Researcher: The target is an HTH hxlR-type domain-containing protein from the pseudomallei group, possibly just one domain of it. The site spans helices, strands and a proline-rich loop.

The target sequence is MRPKRFDSKSGCSVEVTLSVIGGLWKPVILFHLLKEKKRFMELTRLMPNTTQRMLTLQLRELEADGIVARHVYPQVPPKVEYELTPFGKTLAPVLISLREWGDAYRTHQLGAGSASSAEPARGAASCDAPARPRSRAAGAMKAA

The starting minibinder is MSEEEIKKELRELLKKMKDPEDLSEEEYEERIKIYKKVLKLLGKLDGEDYDFGKEVELLTKEEFAEAYKILKEYIKKKLQ

Folding the sequences together gives this model.
Amino acid sequence: MRPKRFDSKSGCSVEVTLSVIGGLWKPVILFHLLKEKKRFMELTRLMPNTTQRMLTLQLRELEADGIVARHVYPQVPPKVEYELTPFGKTLAPVLISLREWGDAYRTHQLGAGSASSAEPARGAASCDAPARPRSRAAGAMKAA
Amino acid sequence: MSEEEIKKELRELLKKMKDPEDLSEEEYEERIKIYKKVLKLLGKLDGEDYDFGKEVELLTKEEFAEAYKILKEYIKKKLQ
């Protein structure tokens, strides 16, 4: 069951958040957009487990909610790109926390479930955009 | 399909690619179909797989009108 839409009468703020970014696809789309804008076809390759039709629907909803901006270049062939709006970028801590918790849960499952998981998690790291790891130097620059 | 046959079909499609102020939904959908067919033929001519028809479906009518005009000019030059 899908949340319909946010209106100002909703009660819990967590429900508001889920009405905007809930589901399997929207948070993953948004996570991939944290680093940079991406072309529609690039998103399809990053998310091979969803259909292009589903991806289109999710992006339209995110655009209508003001979270994602859409850029069209009517060249030959045409290009459509998406990026987070300024407000959408404020989701970064939420999206990073979702990934971190998912990683912790995955580790918890390996330790609790199988005595020897010879195959942890390959490929599943497809959400591993930008934890800012090389950015320790960037923190230094910010201090200047 | 030979290069000559592809160019012949592109010339026929170019004749149909008028850019009037047509606003009916049926005529709009026909223009989208022509646009996609032209892109596929261009892909064959260039030896590329130009399957971008799905991105065309993401365009608004205004965005499509601009892309359509640009494609029309592109083929005119390619077929000179």

Modeller: All structures and binding effects here are computed, with no experimental measurements behind them.

Researcher: Binder Glu55 forms a salt bridge with target Arg39, and binder Ala67 rests on target Pro74. Do E55M and A67D leave binding better or worse?

Modeller: Far worse, by prediction, with no reliable pose. Methionine cannot form the salt bridge, and aspartate puts charge against a proline ring; either could be responsible.

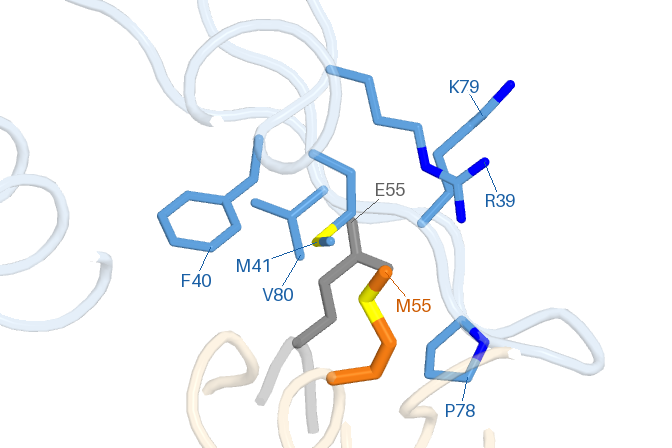
E55M, overlaid on the earlier pose near target Arg39, with the old side chain gray, the new orange and target residues blue. Each close-up shows one of several predicted models, with close polar atoms joined by dashes; only those that persist from model to model count as bonds in the text.

Researcher: Binder Phe52 touches target Pro77, binder Leu58 meets target Phe40, Thr56 and Val80, and binder Glu66 touches target Pro74. Do F52T, L58K and E66Q weaken binding?

Modeller: Yes, they are predicted to, and the pose becomes uncertain. Lysine may be unwelcome on this arginine-rich surface, though its effect isn't isolated.

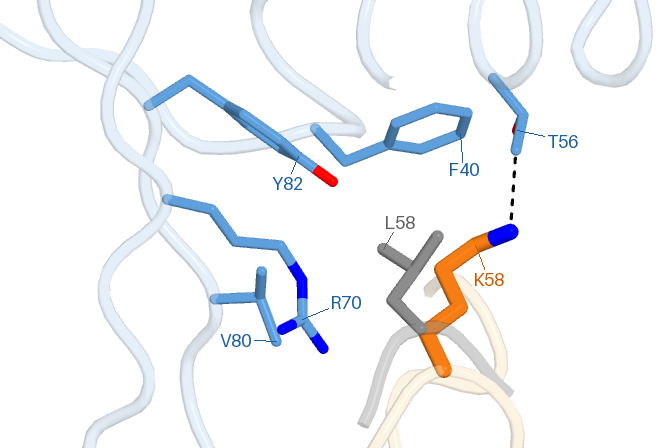
L58K beside target Phe40, Thr56 and Arg70.

Researcher: Binder Tyr35 lies on target Pro78, while binder Glu63 pairs with target Arg70 and touches Val72. Is the Y35I, E63R mutant an improvement?

Modeller: No, it's a large predicted step backward, without a dependable pose. Arginine facing Arg70 probably turns attraction into repulsion.

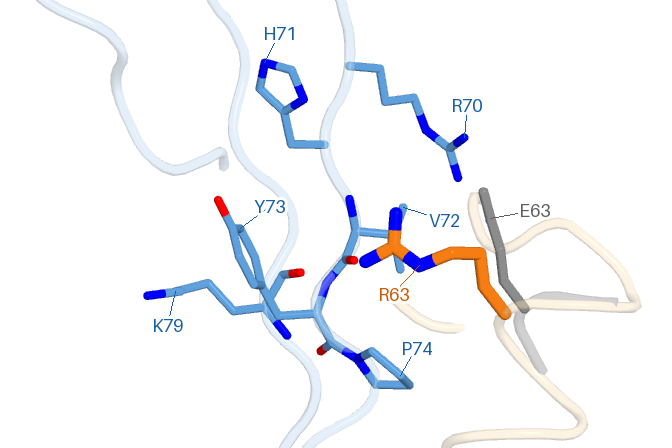
E63R, overlaid on the earlier pose near target Arg70 and Val72.

Researcher: What happens with Y35L and I70V, where the binder touches target Pro78 and Pro74 respectively?

Modeller: Predicted binding deteriorates. Binder Val70 still reaches Pro74, but Leu35 has no lasting contact, and neighbouring packing rearranges. Losing tyrosine's broad ring against proline may be the cost.

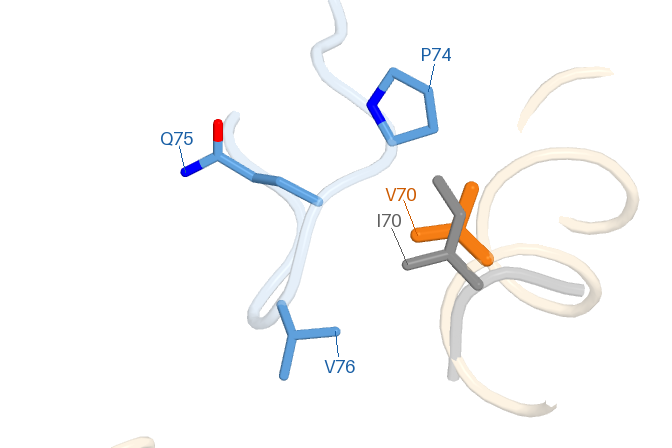
I70V beside target Pro74.

Researcher: Binder Glu55 pairs with target Arg39, Glu57 grazes target Arg60, and Glu66 touches target Pro74. Tell me how E55D, E57K and E66Q compare with the incumbent.

Modeller: Predicted binding looks about equal, so the starting design stays. Binder Asp55 keeps the salt bridge and adds packing and a backbone hydrogen bond at target Val80. Gln66 retains its contact, while Lys57 has no steady one. Gains and losses may cancel.

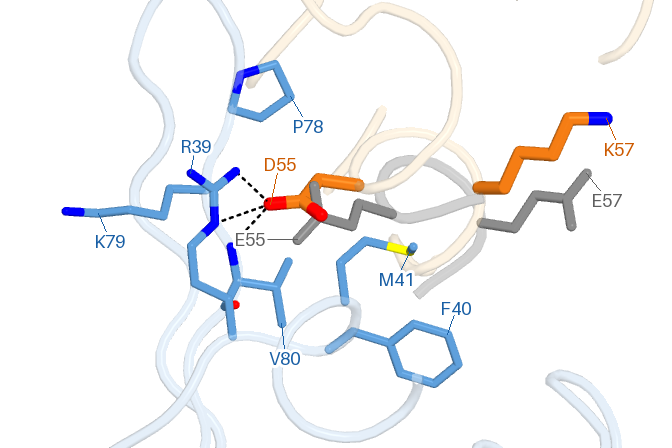
E55D and E57K, with target Arg39 and Val80.

Researcher: Binder Ala67 and Leu71 sit against target Pro74 and Val76 respectively. Do A67V and L71W weaken binding?

Modeller: Yes, in the prediction, which gives no trustworthy pose. Both replacements add bulk, perhaps more than fits against this loop.

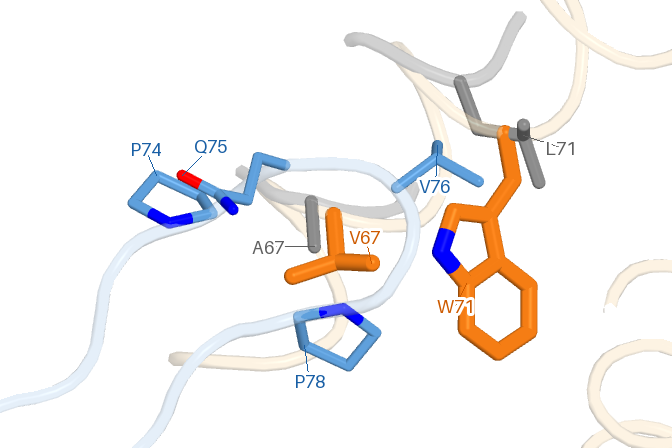
L71W and A67V beside target Pro74 and Val76.

Researcher: Binder Glu55 pairs with target Arg39, and binder Val56 touches target Pro78. Is the E55D, V56L mutant an improvement?

Modeller: Yes, a predicted improvement, and it becomes the incumbent. Asp55 again holds Arg39 and reaches target Val80, Leu56 keeps Pro78, and binder Leu59 now meets that proline too. Leucine may fit more snugly, but the earlier Asp55 mutant carried other replacements, so credit remains shared.

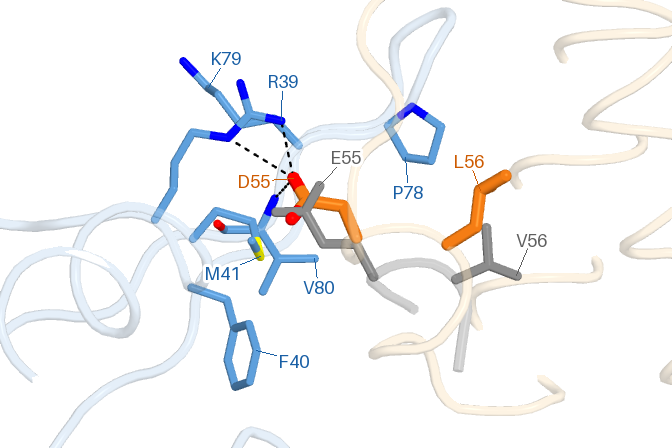
E55D and V56L near target Arg39, Pro78 and Val80.

Researcher: Binder Leu59 lies against target Val72 and Pro78, and binder Glu63 pairs with target Arg70. What happens with L59I and E63L?

Modeller: Binding is expected to deteriorate sharply, and no convincing pose emerges. Leucine cannot make the salt bridge, and isoleucine's branching may disturb the fit at 59.

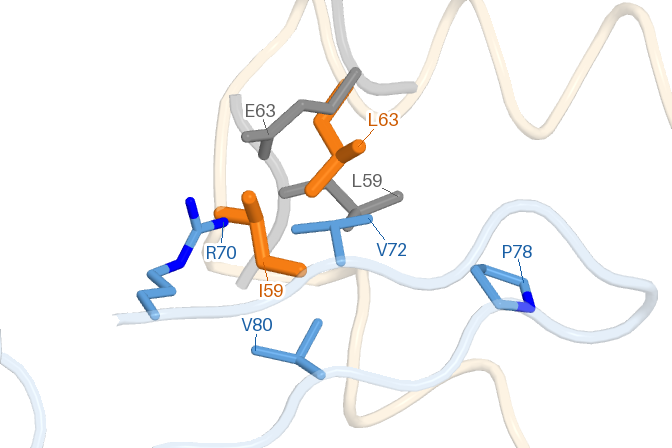
L59I and E63L, overlaid on the earlier pose near target Arg70, Val72 and Pro78.

Researcher: Binder Lys54 touches target Phe40 and Met41, Leu56 touches target Pro78, and Leu58 meets target Phe40 and Val80. Do K54R, L56F and L58F leave binding better or worse?

Modeller: Much worse, as modelled. Binder Arg54 keeps only Met41, Phe56 stays on Pro78, and Phe58 trades Val80 for target Thr56. Crowding is possible, but these contacts hardly explain so large a drop.

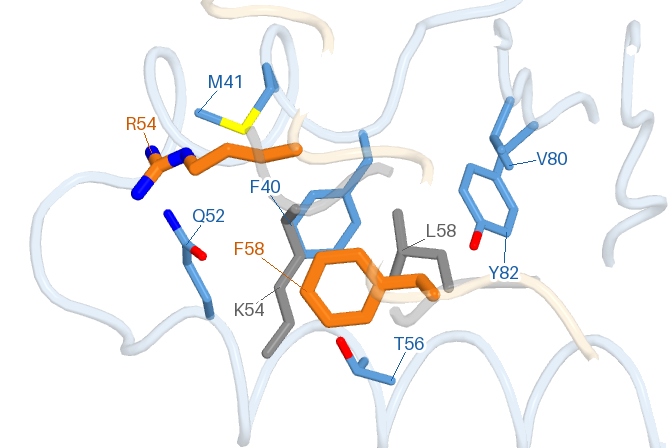
L58F and K54R near target Phe40, Met41 and Thr56.

Researcher: Binder Lys54 meets target Phe40 and Met41, Leu59 meets target Val72 and Pro78, and Leu71 meets target Val76. Do K54Y, L59D and L71Y weaken binding?

Modeller: Yes, severely in the prediction, leaving the pose unresolved. Aspartate brings charge to a nonpolar patch, and the tyrosines may be too bulky.

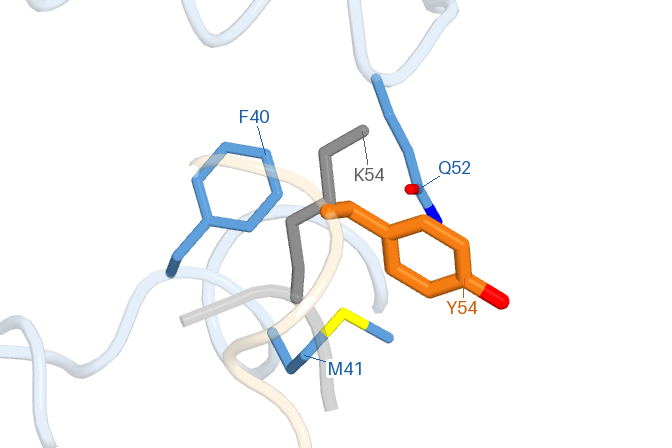
K54Y beside target Phe40, Met41 and Gln52.

Researcher: Binder Val38 has no regular target contact. Binder Leu58 touches target Phe40 and Val80, with a backbone hydrogen bond to Arg70. Is the V38S, L58E mutant an improvement?

Modeller: Yes, it is predicted to bind better, and both replacements carry forward. Glu58 keeps those contacts, hydrogen-bonds to target Thr56 and Tyr82, and gains a salt bridge and backbone hydrogen bond with target Arg60. Binder Asp55 also engages target Met41. Ser38 stays off the target, so the likely explanation is that glutamate satisfies polar groups that leucine could not.

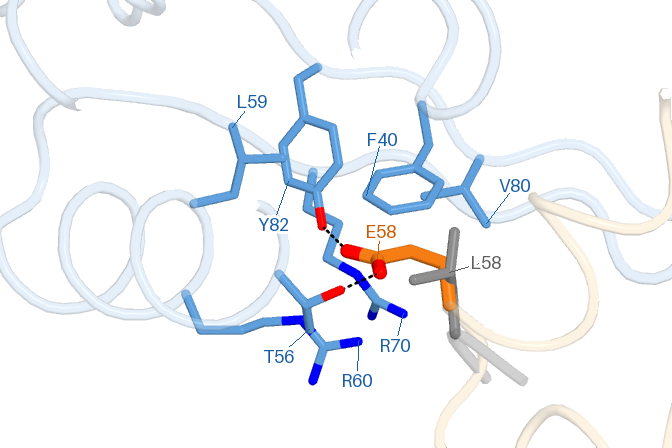
L58E among target Phe40, Thr56, Arg60 and Tyr82.

Researcher: Binder Gly43 makes no stable target contact, and binder Glu66 touches target Pro74. What happens with G43E and E66L?

Modeller: Predicted binding stays level, and the incumbent stands. Glu43 remains uninvolved and Leu66 still touches Pro74, suggesting that this contact needs no charge.

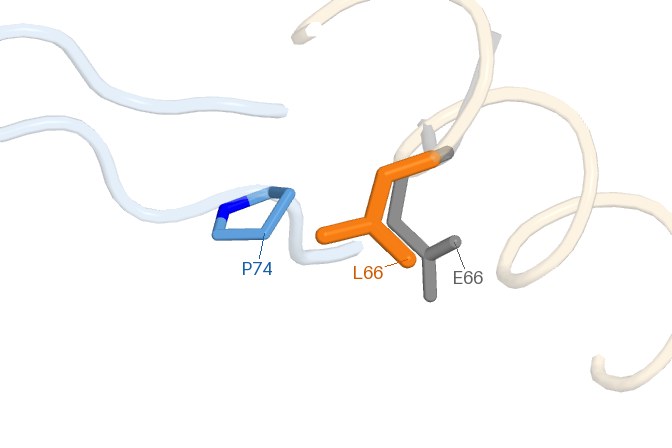
E66L beside target Pro74.

Researcher: Binder Tyr50 currently has no steady target contact, while Glu66 rests on target Pro74. Tell me how Y50F and E66H compare with the incumbent.

Modeller: About equal in predicted binding, so neither is kept. Phe50 gains no contact and His66 preserves the proline packing. Position 66 seems tolerant.

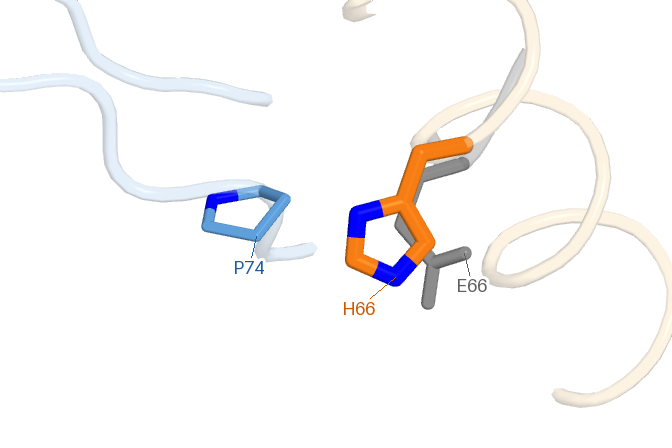
E66H beside target Pro74.

Researcher: Binder Phe52 just brushes target Pro77, and binder Glu58 bonds to target Thr56, Arg60 and Tyr82. Do F52N and E58N weaken binding?

Modeller: Yes, they are expected to. Asn52 makes no lasting contact. Asn58 keeps the hydrogen bonds to Thr56 and Tyr82 but loses target Arg60 and Val80, probably because it is neutral and shorter.

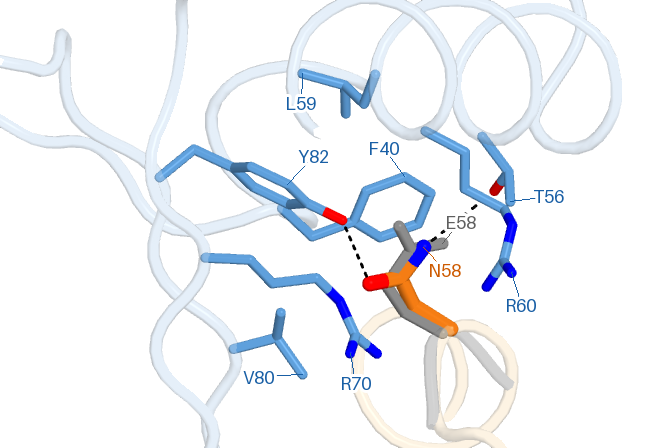
E58N near target Thr56, Arg60 and Tyr82.

Researcher: From those same contacts, is the F52V, E58N mutant an improvement?

Modeller: No, it's a predicted step backward. Val52 is also disengaged, Asn58 again misses target Arg60, and binder Asp55 loses its hydrogen bond to target Val80. The shared E58N is the likelier cause, though both mutants also remove Phe52.

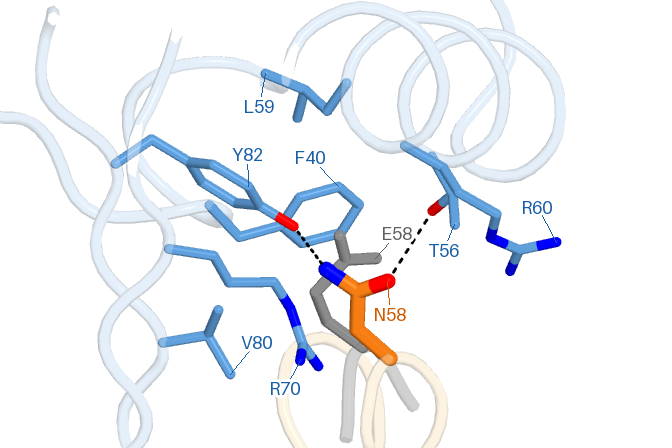
E58N with target Phe40, Arg60 and Val80.

Researcher: Binder Glu58 pairs with target Arg60, and binder Glu66 touches target Pro74. What happens with E58Q and E66D?

Modeller: Predicted binding deteriorates greatly. Gln58 preserves the packing and the hydrogen bonds to target Thr56 and Tyr82, yet loses Arg60, which suggests the charge matters. The short Asp66 also lets go of Pro74 and may share the blame.

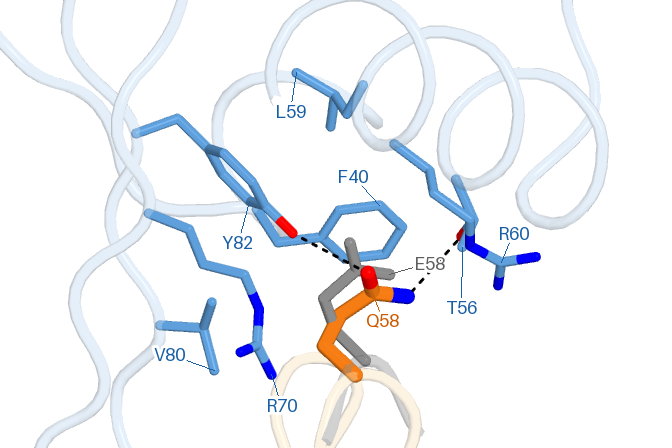
E58Q near target Thr56, Arg60 and Tyr82.

Researcher: Binder Lys54 touches target Met41, Leu59 touches target Pro78, and Glu63 meets target Arg70 and Val72. Do K54A, L59F and E63A leave binding better or worse?

Modeller: Far worse, by prediction, with no settled pose. The Arg70 salt bridge is again impossible, and phenylalanine may crowd the loop, but the effects cannot be separated.

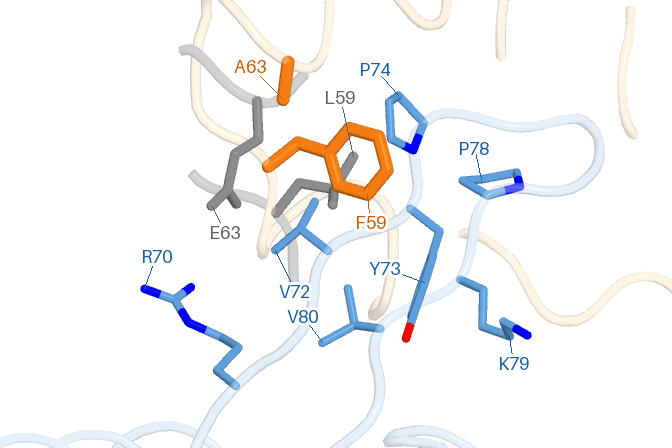
L59F and E63A near target Arg70, Val72 and Pro78.

Researcher: Binder Lys54 touches target Met41, while binder Asp49 and Ile75 have no consistent target contact. Do D49E, K54S and I75V weaken binding?

Modeller: No, they strengthen predicted binding, and all are kept. Ser54 fits against target Phe40 and Met41 and hydrogen-bonds to target Gln52, while binder Leu59 gains target Val80. Glu49 and Val75 stay clear of the target. A small hydroxyl side chain plausibly suits this spot, although K54S isn't tested alone.

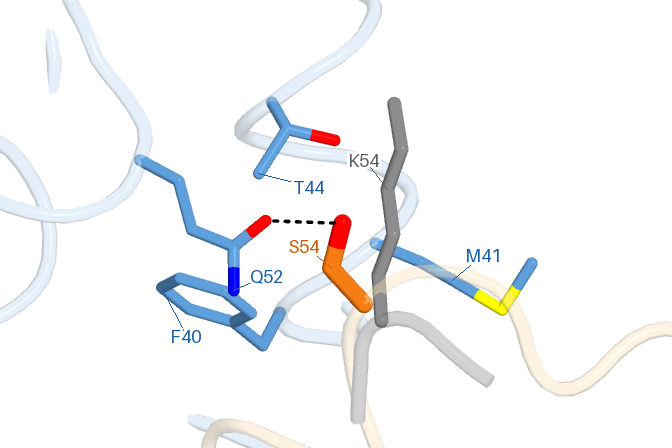
K54S beside target Phe40, Met41 and Gln52.

Researcher: Which design is best overall?

Modeller: That last mutant, which carries V38S, D49E, K54S, E55D, V56L, L58E and I75V. Its predicted binding is far better than the starting design's, and its interface is modelled with confidence.

Its sequence is MSEEEIKKELRELLKKMKDPEDLSEEEYEERIKIYKKSLKLLGKLDGEEYDFGSDLEELTKEEFAEAYKILKEYVKKKLQ

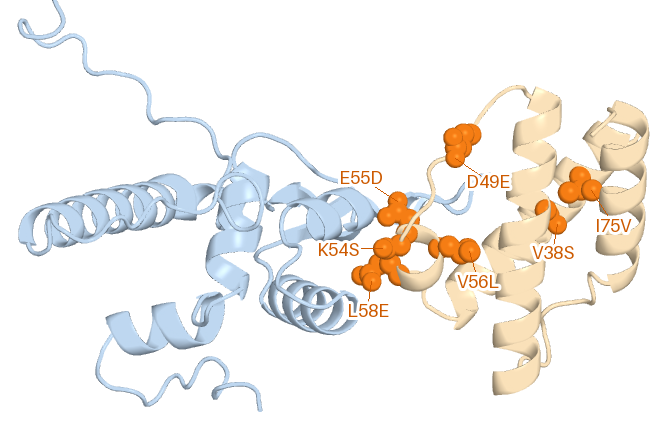
The final complex, with the target pale blue, the binder pale orange and side chains that differ from the start as orange spheres.

Researcher: What does this target want from a binder?

Modeller: The predictions favor acidic side chains facing its arginines: binder Asp55 at target Arg39, Glu58 at Arg60 and Glu63 at Arg70, with Asp51 also pairing with Arg45 in the final model. Asp55 and Glu58 add hydrogen bonds and packing, and the small, polar Ser54 reaches target Gln52.

Along the target's loop from Pro74 to Pro78, they favor closely fitting nonpolar surfaces: binder Tyr35, Leu56 and Leu59 on Pro78, Leu39 and Tyr50 on Pro77, Ala67 and Ile70 on Pro74, and Leu71 and Tyr74 on Val76. Binder position 66 accepts glutamate, glutamine, leucine or histidine.

With the caution that these replacements all come in combinations, the predictions argue against removing the acids at binder positions 55, 58 and 63, replacing Tyr35 or Leu59, or adding bulk at 54, 67 and 71.